# Shaping a minibinder against RsmD

An arginine projected from a helix of the target, offering both a charged tip for polar partners and a long hydrocarbon stem for nonpolar ones. It belonged to RsmD, the 16S rRNA (guanine(966)-N(2))-methyltransferase, and it faced a helical minibinder of 70 residues. All structures and binding effects described here were predicted by computation, and none was measured in an experiment.

Target sequence: MRLSGGERSGQRLAAPRGSRTRPTPAKVREALFAVLGKRVEGARVLDLFAGSGALGFEAISRGAASVVFVDNDANAVMSIRRNAVRLIPDPERWRILPMTASRALRTLRGTFDVVLVDPPYQRGAAEELTLLMQRGLLAQSGVAVVEHPSSARATLPASLSLLKQTRYGDTALTFAIVRGDGETVPEDRVQTVASRRSSPAKTPGGRRRPGTR

Starting binder: MAKRKRKLTDEDYEFRERLFRLLDRILWTKDKEEKEKLKKEFKEFAERKPGHDEKHYKLMMAEINAEDEE

Folding the sequences together gives this model.
């Protein structure tokens, strides 16, 4: 498998021995990073179900400042280590957590600008996304990206808003951002929906400019 | 998912992490004598491994052994 963009473009990743983890197809990986765009530059990246580490290595190749790889599979961990030593000479720019995603999320501190979430088949990631937000690990301007089957929906906790969703055959990508206290929409009616919050005119003041909560 | 045995405790993960960090120190150490000292330390410490986390331990040992071949 080859990295598709950035400084390390065209370099190969050694596959984990005996791994049942399937790497993200190159087309899907390239599309993921096209959507992320400049958000990757200088980013602190969390690759939460790293597998081969392809997503995290691609982020570094595209200018991420650092990457934390999380995987509980012994073969994956050792493969990521071998590739990281070769591809990322500065050891301060990478870290490997040989543990479950849930344990990593309880252990990690600080924040990440890009969180990549590619759980094993049919598992989904709702628990991990909830824990990510409960622990405050996604930066206020950060983005979480969930890879999931096109036939499924990514379940997002209430603290995340859908930014974008794309589909590539049987694979879908869901991009989510922090539902913002600091992201106040203008009052000019983006929020006309307010109905489910009892839009009865019980609301004082105006016709309700719906931009307000 | 991948796990079919009893869940590891926090202490088990801490032990695995400690061994993994020692493996990384071995990798980054340039001095041959210091590297061999660290490899001996790794092997001695690993004898206290939790029995139910054997796969990670075996793969880390294989990495130690493979480095001897350059």
């Amino acid at each position: 498998m080859r990295l598709s963009g950035g400084e390390r473009s065209g370099q190969r990743l050694a596959a984990p021995r005996g791994s049942r983890t399937r790497p993200t197809p190159a087309k899907v990986r390239e599309a993921l990073f096209a959507v992320l765009g400049k958000r990757v530059e200088g980013a602190r990246v969390l690759d939460l179900f790293a597998g081969s580490g392809a997503l995290g290595f691609e982020a570094i190749s595209r200018g991420a400042a650092s990457v934390v790889f999380v995987d509980n599979d012994a073969n994956a961990v050792m493969s990521i280590r071998r590739n990281a030593v070769r591809l990322i000479p500065d050891p301060e720019r990478w870290r490997i957590l040989p543990m479950t995603a849930s344990r990593a999320l309880r252990t990690l501190r600080g924040t990440f600008d890009v969180v990549l979430v590619d759980p094993p088949y049919q598992r989904g990631a709702a628990e991990e996304l909830t824990l990510l937000m409960q622990r405050g690990l996604l930066a206020q301007s950060g983005v979480a990206v969930v890879e999931h089957p096109s036939s499924a929906r990514a379940t997002l906790p209430a603290s995340l808003s859908l930014l974008k969703q794309t589909r590539y055959g049987d694979t879908a990508l869901t991009f989510a951002i922090v539902r913002g206290d600091g992201e106040t929409v203008p009052e000019d009616r983006v929020q006309t929906v307010a109905s489910r919050r009892s839009s009865p005119a019980k609301t004082p003041g105006g016709r309700r400019r719906p931009g307000t909560r | 998912m991948a796990k079919r045995k009893r869940k590891l405790t926090d202490e088990d993960y801490e032990f695995r992490e400690r061994l993994f960090r020692l493996l990384d120190r071995i990798l980054w150490t340039k001095d041959k004598e210091e590297k061999e000292k660290l490899k001996k330390e790794f092997k001695e410490f690993a004898e206290r491994k939790p029995g139910h986390d054997e796969k990670h331990y075996k793969l880390m040992m294989a990495e130690i052994n493979a480095e001897d071949e350059e």

That arginine was Arg81. The binder's first helix ran past it, stretching from target Arg103 to Pro91, while the third helix lay against target Ala74, Asn75 and Met78. Each variant was compared with the baseline, meaning the best design up to that point.

## 1. R16V+L59N

Binder Arg16, in helix 1, hydrogen-bonded to target Asn72 and the backbone of Pro98, and also rested on that proline. Binder Leu59, in helix 3, covered target Ala74, Asn75 and Met78. Predicted binding with R16V+L59N worsened sharply. No reliable pose emerged, perhaps because both helices lost support at once.

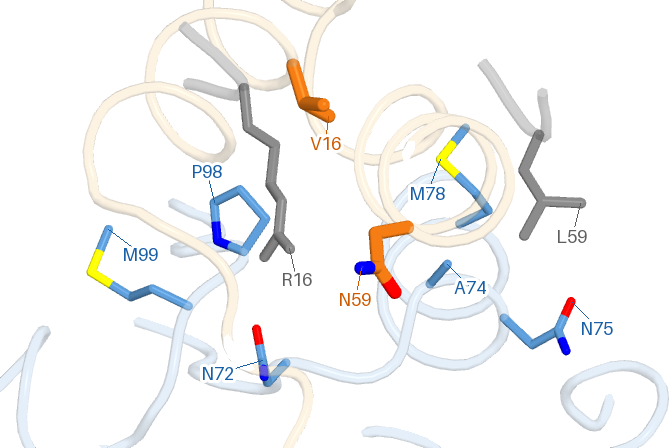
R16V+L59N overlaid on the earlier pose, with old side chains gray, new ones orange, and target residues, including Asn72, Met78 and Pro98, blue. In every panel, a dashed line is a polar contact in that particular model; some don't hold up in repeat predictions, and the text doesn't count them.

## 2. L19I+K55N

Binder Leu19, in helix 1, had no lasting target contact, while Lys55, in helix 3, leaned on target Ala74. In modelled binding, L19I+K55N was a large step backward from the baseline. The binder could not be placed with confidence. Both replacements favor helices less than the originals, which may have mattered.

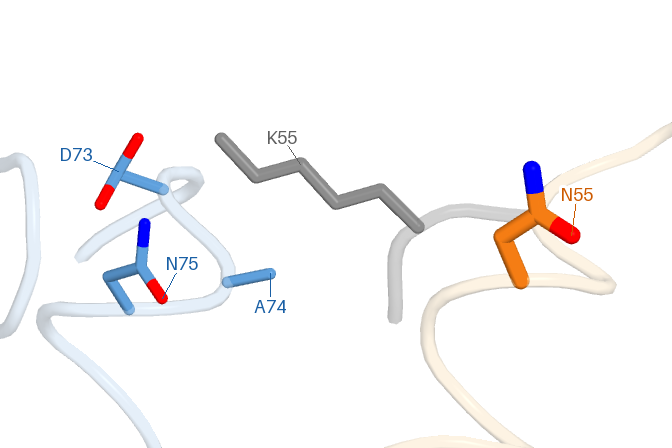
K55N overlaid on the earlier pose, beside target Asp73, Ala74 and Asn75.

## 3. L23E+K55R+M60K

Binder Leu23, in helix 1, grazed target Met78 and Arg81. In helix 3, Lys55 met target Ala74 and Met60 had no regular partner. The modelled complex suggested that these edits greatly loosened binding. The pose was uncertain, but replacing two hydrophobic residues with charges may have disturbed packing between the binder's helices.

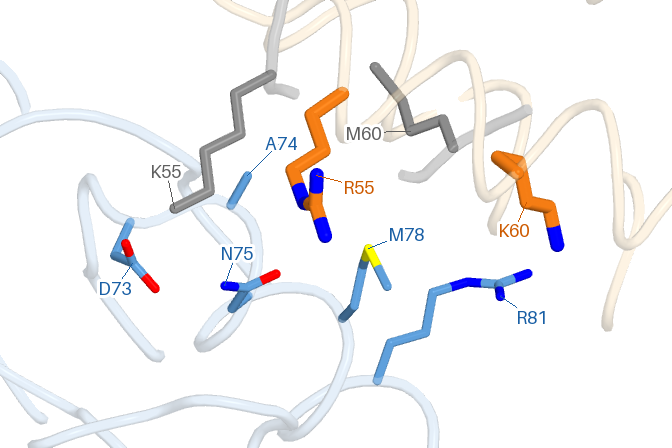
K55R+M60K with target Ala74, Met78 and Arg81.

## 4. D24Q+W28V

In helix 1, binder Asp24 formed a salt bridge with target Arg81, and binder Trp28 lay on target Pro91. In predicted binding, D24Q+W28V made the binder superior to the baseline, and both edits were carried forward.

Gln24 settled against target Trp94, while Val28 made no persistent contact. Binder Leu23 now rested on target Met78, and binder Glu17 exchanged target Met99 for a salt bridge with Arg95. The longer, neutral glutamine may have suited the aromatic surface, or removing the bulky tryptophan may have let the helix settle.

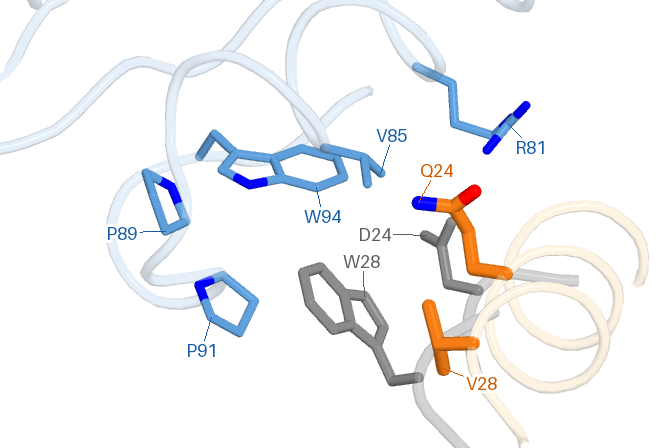
D24Q+W28V with target Arg81, Pro91 and Trp94.

## 5. T29F+L59N

Binder Thr29 sat in a loop without a steady partner, and Leu59 covered target Ala74, Asn75 and Met78. Following T29F+L59N, the complex was predicted to be much less stable. Phe29 found no partner, while Asn59 hydrogen-bonded to target Asn75 and the Ala74 backbone and still touched Met78. Those bonds may not have repaid the cost of stripping water from an amide, though the loop edit could also have hurt.

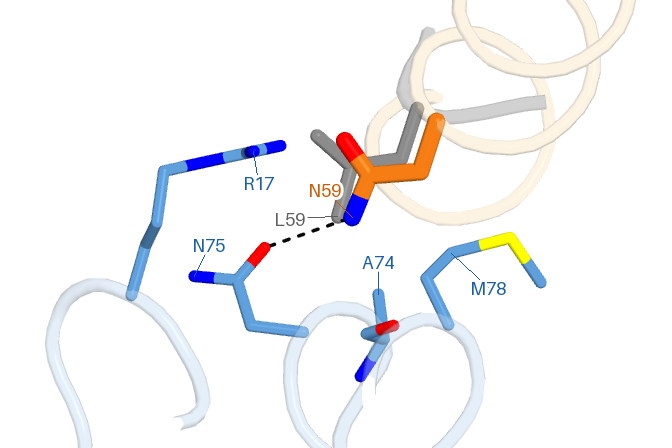
L59N with target Ala74, Asn75 and Met78.

## 6. L27Y+E36K+E63Q

Binder Leu27, in helix 1, rested on target Arg81, and binder Glu36, in helix 2, had no stable target contact. Binder Glu63, in helix 3, touched target Met78 and formed salt bridges with Arg81 and Arg82. Of the baseline and this variant, the better predicted binder was the variant, so its three edits joined D24Q+W28V.

Tyr27 lay against target Val85 and Trp94, Gln63 kept Met78 but lost the salt bridges, and Lys36 stayed out of the interface. Binder Val28 reached target Pro91, and binder Glu17 left target Arg95 for Met99 and a salt bridge with Arg103. An aromatic ring plausibly suited the hydrophobic patch, but its share of the gain was not isolated.

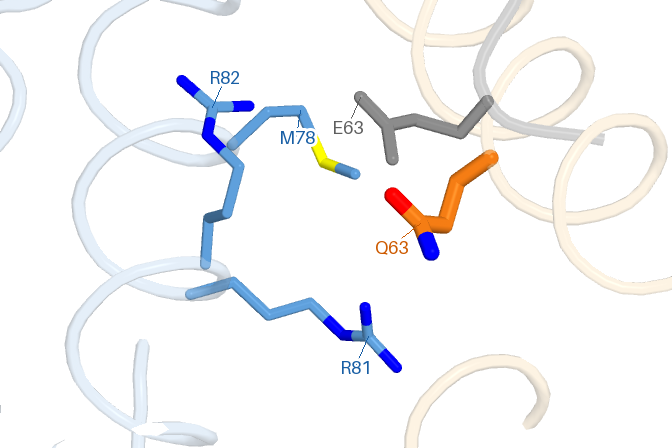
E63Q with target Met78, Arg81 and Arg82.

## 7. K49F+L59N

Binder Lys49 was a loop residue with no regular target partner, whereas Leu59 sat on target Ala74, Asn75 and Met78. Computed binding with K49F+L59N worsened greatly. No dependable pose was found. Losing leucine's nonpolar surface was again a possible cause.

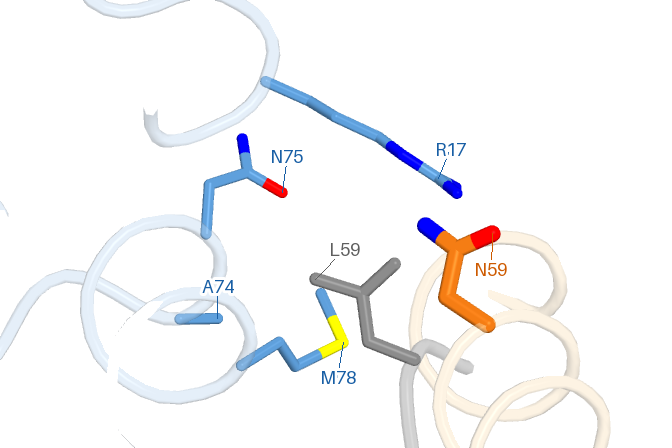
L59N beside target Ala74, Asn75 and Met78.

## 8. R16I+H56L+A66L

Binder Arg16 hydrogen-bonded to target Asn72 and the Pro98 backbone. In helix 3, binder His56 bonded to the backbone of target Asn72 and Ala74, while binder Ala66 had no lasting contact. For predicted binding, these edits were a long step backward.

Ile16 still touched target Pro98, and Leu56 lay on target Ala74 and Met78, but neither side chain could form hydrogen bonds. Binder Arg21 also came near the like charge of target Arg95. Nonpolar contact apparently could not replace the polar network.

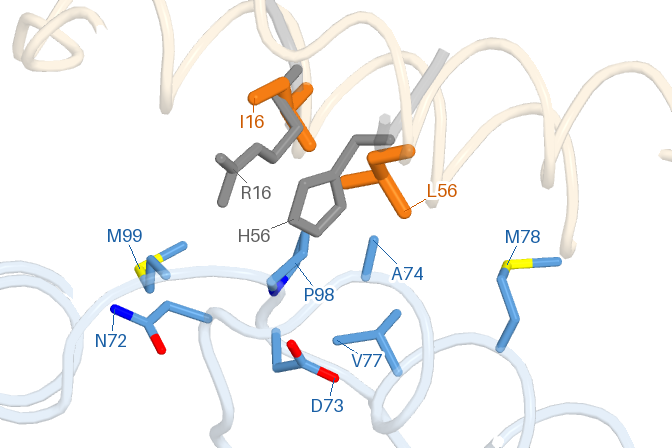
R16I+H56L with target Asn72, Ala74, Met78 and Pro98.

## 9. F42Y+L59N+A66I

Binder Phe42, in helix 2, and Ala66 lacked steady target contacts, while Leu59 occupied its patch beside target Met78. Modelling suggested that the three edits loosened binding severely. With no trustworthy pose, contacts could not explain the loss, although the recurring L59N was a suspect.

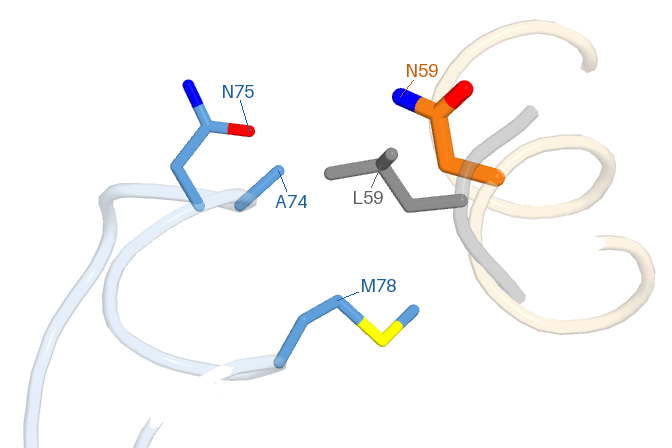
L59N facing target Ala74, Asn75 and Met78.

## 10. R16V+L38K

Binder Arg16 spanned target Asn72 and Pro98, and binder Leu38, in helix 2, had no consistent target partner. R16V+L38K was expected to make the binder far inferior to the baseline. Its placement was unresolved. Valine lacks arginine's reach and hydrogen-bond donors, and the new lysine may also have unsettled the fold.

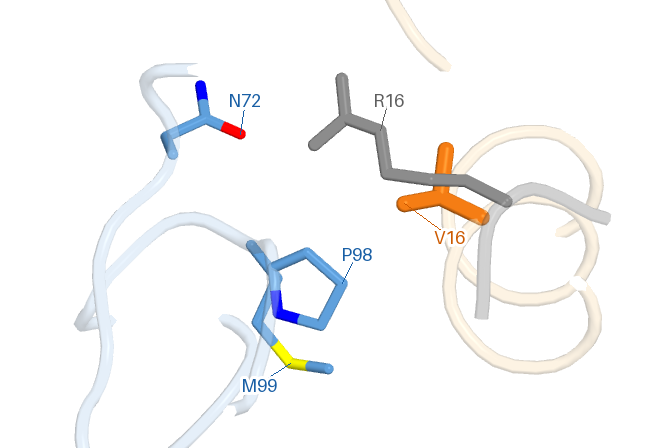
R16V overlaid on the earlier pose, near target Asn72, Pro98 and Met99.

## 11. E14K+L23P+Q24M

Along binder helix 1, Glu14 brushed target Arg103, Leu23 lay on target Met78 and Arg81, and Gln24 hydrogen-bonded to target Arg81 while touching Trp94. Following these edits, the computed complex was far less stable. No pose was convincing. Proline probably disrupted the helix, although Lys14 could have repelled the nearby arginine and Met24 lacked glutamine's amide.

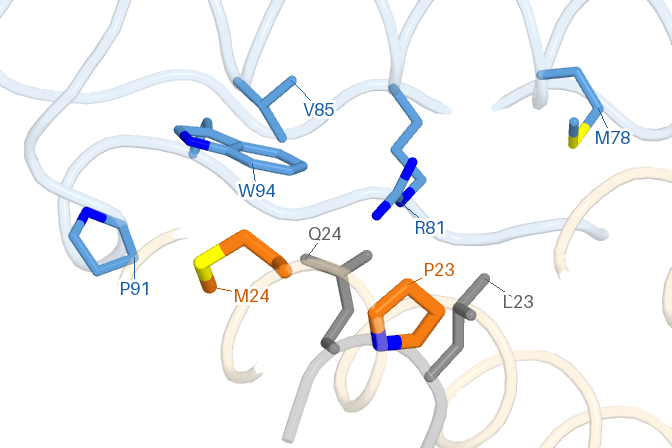
L23P+Q24M with target Met78, Arg81 and Trp94.

## 12. L59N+D68N

Binder Leu59 covered target Ala74, Asn75 and Met78, while Asp68, near the end of binder helix 3, had no steady partner. Of the two designs, the better predicted binder was the baseline, by a wide margin.

Asn59 only grazed target Met78, and binder Gln24 lost target Arg81 and Trp94. Since Asn68 also made no lasting contact, the missing leucine was the likelier cause.

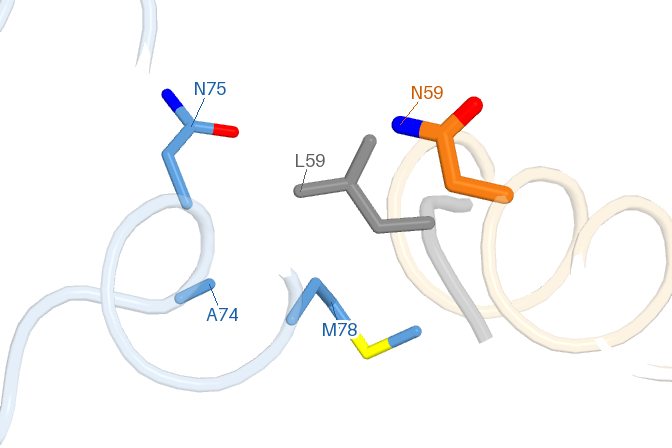
L59N near target Ala74, Asn75 and Met78.

## 13. D10E+F20Q+K55I

In helix 1, binder Asp10 formed a salt bridge with target Arg103, and binder Phe20 nestled among target Val77, Arg81, Ile96 and Pro98. Binder Lys55 touched target Ala74. Modelled binding with these edits worsened steeply.

Glu10 and Ile55 preserved their predecessors' contacts. Gln20 kept target Ile96 and Pro98 and hydrogen-bonded to Arg81, but lost Val77. A polar amide probably filled this largely hydrophobic hollow less well than a phenyl ring.

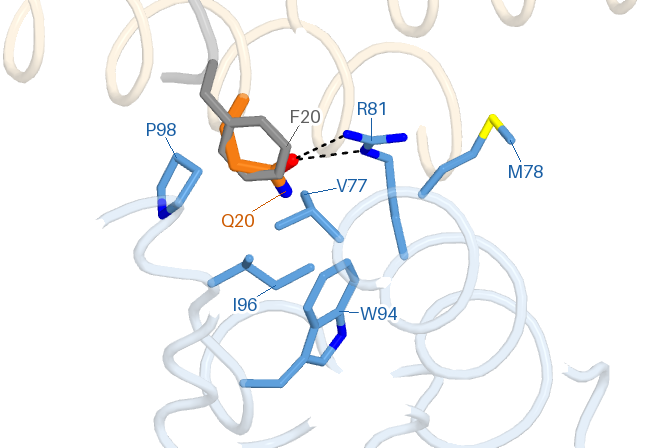
F20Q with target Val77, Arg81, Ile96 and Pro98.

## 14. Q24D+Y27L+V28W

These edits restored three starting residues. Binder Gln24 had contacted target Arg81 and Trp94, Tyr27 target Val85 and Trp94, and Val28 target Pro91. In computed binding, the reversal was a major step backward.

Asp24 regained its salt bridge with target Arg81, Leu27 touched target Arg81 and Val85, and Trp28 met target Pro91. None of them reached Trp94, which suggested that covering this target ring was worth more than the salt bridge.

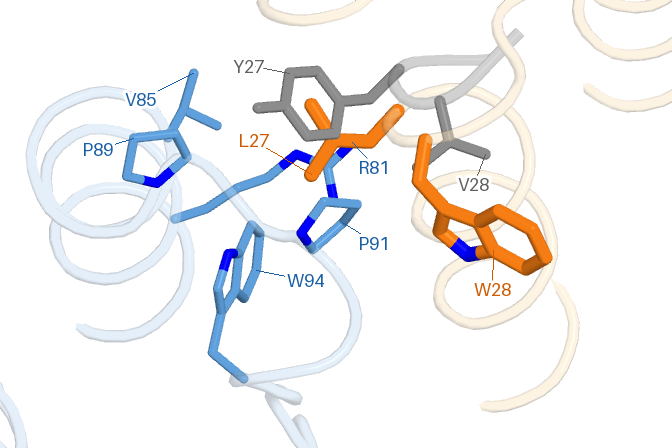
Y27L+V28W with target Val85, Pro91 and Trp94.

## 15. H56V+L59N

Binder His56 bonded to the backbone of target Asn72 and Ala74, and Leu59, a helical turn away, covered target Ala74, Asn75 and Met78. The modelled complex suggested that H56V+L59N loosened binding greatly.

Val56 touched target Ala74 and Met78 without hydrogen bonds, and Asn59 scarcely reached Met78. Binder Phe20 also lost target Arg81 and Ile96, so changes in helix 3 seemed to unseat helix 1.

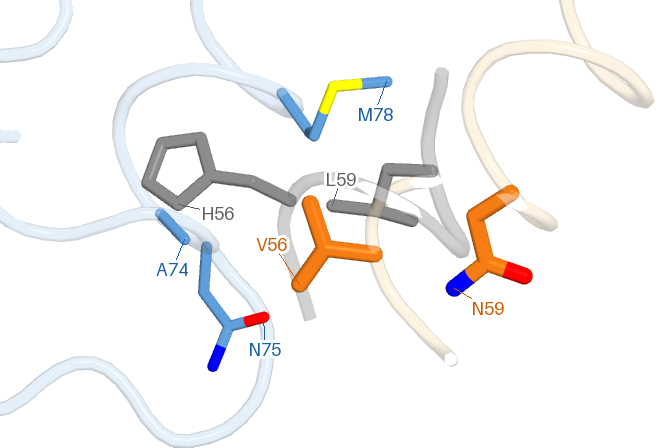
H56V+L59N, with the old binder overlaid on the new pose, near target Ala74, Asn75 and Met78.

## 16. Y13W+H56N+Q63W

Binder Tyr13, in helix 1, hydrogen-bonded to target Asn72 and lay on Met99 and Arg103. Binder His56 held the target backbone, and Gln63 touched target Met78. These edits were predicted to leave the binder far inferior to the baseline. No reliable pose showed why. The tryptophans may have crowded the interface, or asparagine may have fallen short of histidine's partners.

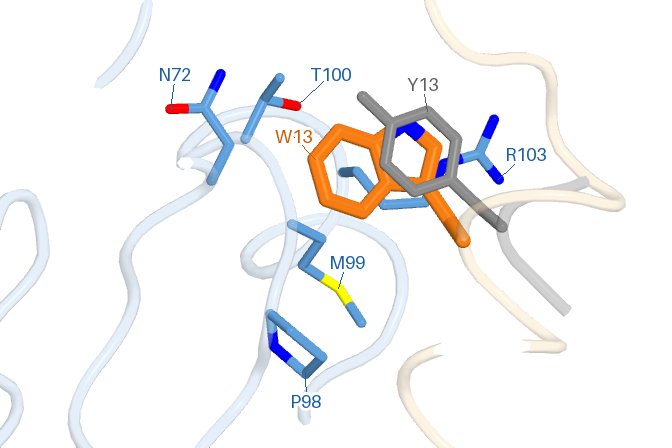
Y13W with target Asn72, Met99 and Arg103.

## 17. I26F+H56V+A66P

Binder Ile26, in helix 1, and Ala66 had no regular target contacts, while His56 bonded to the backbone of target Asn72 and Ala74. Following these edits, the modelled complex was much less stable.

Val56 kept only a nonpolar contact with target Ala74, Phe26 and Pro66 found no partners, and binder Tyr27 slipped from target Trp94 to Arg81. The lost hydrogen bonds were a plausible cause, as was proline distorting helix 3.

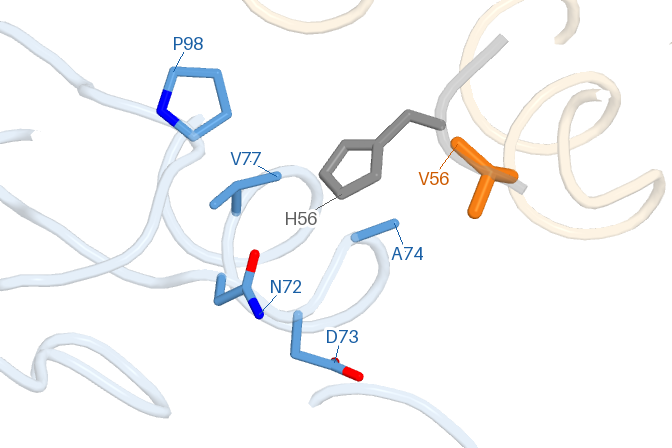
H56V with target Asn72, Ala74 and Val77.

## 18. L19V+T29F

Neither binder Leu19, in helix 1, nor the loop residue Thr29 touched the target consistently. Between the baseline and L19V+T29F, the better predicted binder was by far the baseline. The variant had no well-defined pose, and contacts did not explain the result. Like isoleucine in variant 2, a beta-branched residue at position 19 may have supported the helix poorly, though T29F had also appeared in an earlier loss.

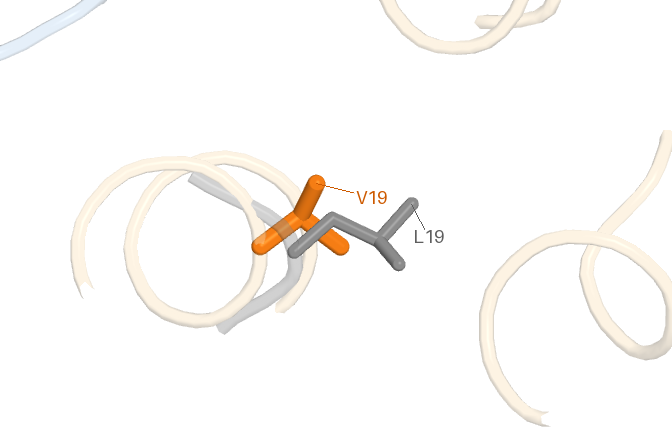
L19V, with no target residue close enough to be drawn.

## What the target wanted

The best design was variant 6, which carried D24Q+L27Y+W28V+E36K+E63Q. It was predicted to bind far better than the start, with a confidently modelled interface.

Final binder: MAKRKRKLTDEDYEFRERLFRLLQRIYVTKDKEEKKKLKKEFKEFAERKPGHDEKHYKLMMAQINAEDEE

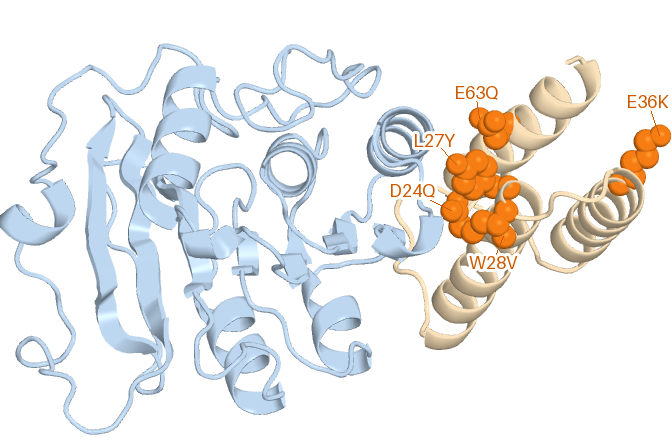
The final complex, with the target pale blue, the binder pale orange, and side chains that differ from the start as orange spheres.

Because edits always came in groups, the preferences of single positions remained inferences. The predictions favored a hydrophobic center, with an aromatic ring at binder position 20 against target Val77, Arg81, Ile96 and Pro98, and leucines at binder positions 23 and 59 around target Met78. Beside it they favored hydrogen-bonding side chains: binder Tyr13, Arg16 and His56 converged on target Asn72 and nearby backbone. Acidic binder residues at 10 and 17 paired with target Arg103.

Around target Arg81, the favored combination was neutral, with binder Gln24 and Tyr27 covering target Trp94, a compact Val28 on target Pro91, and Gln63 on target Met78. Salt bridges to that arginine appeared dispensable.

The predictions argued against polar replacements at binder positions 20, 23 and 59, aliphatic replacements at 16 and 56, and prolines within helices. They also counseled care at positions such as binder Leu19, which had no steady target contact but may have held the binding helices in shape.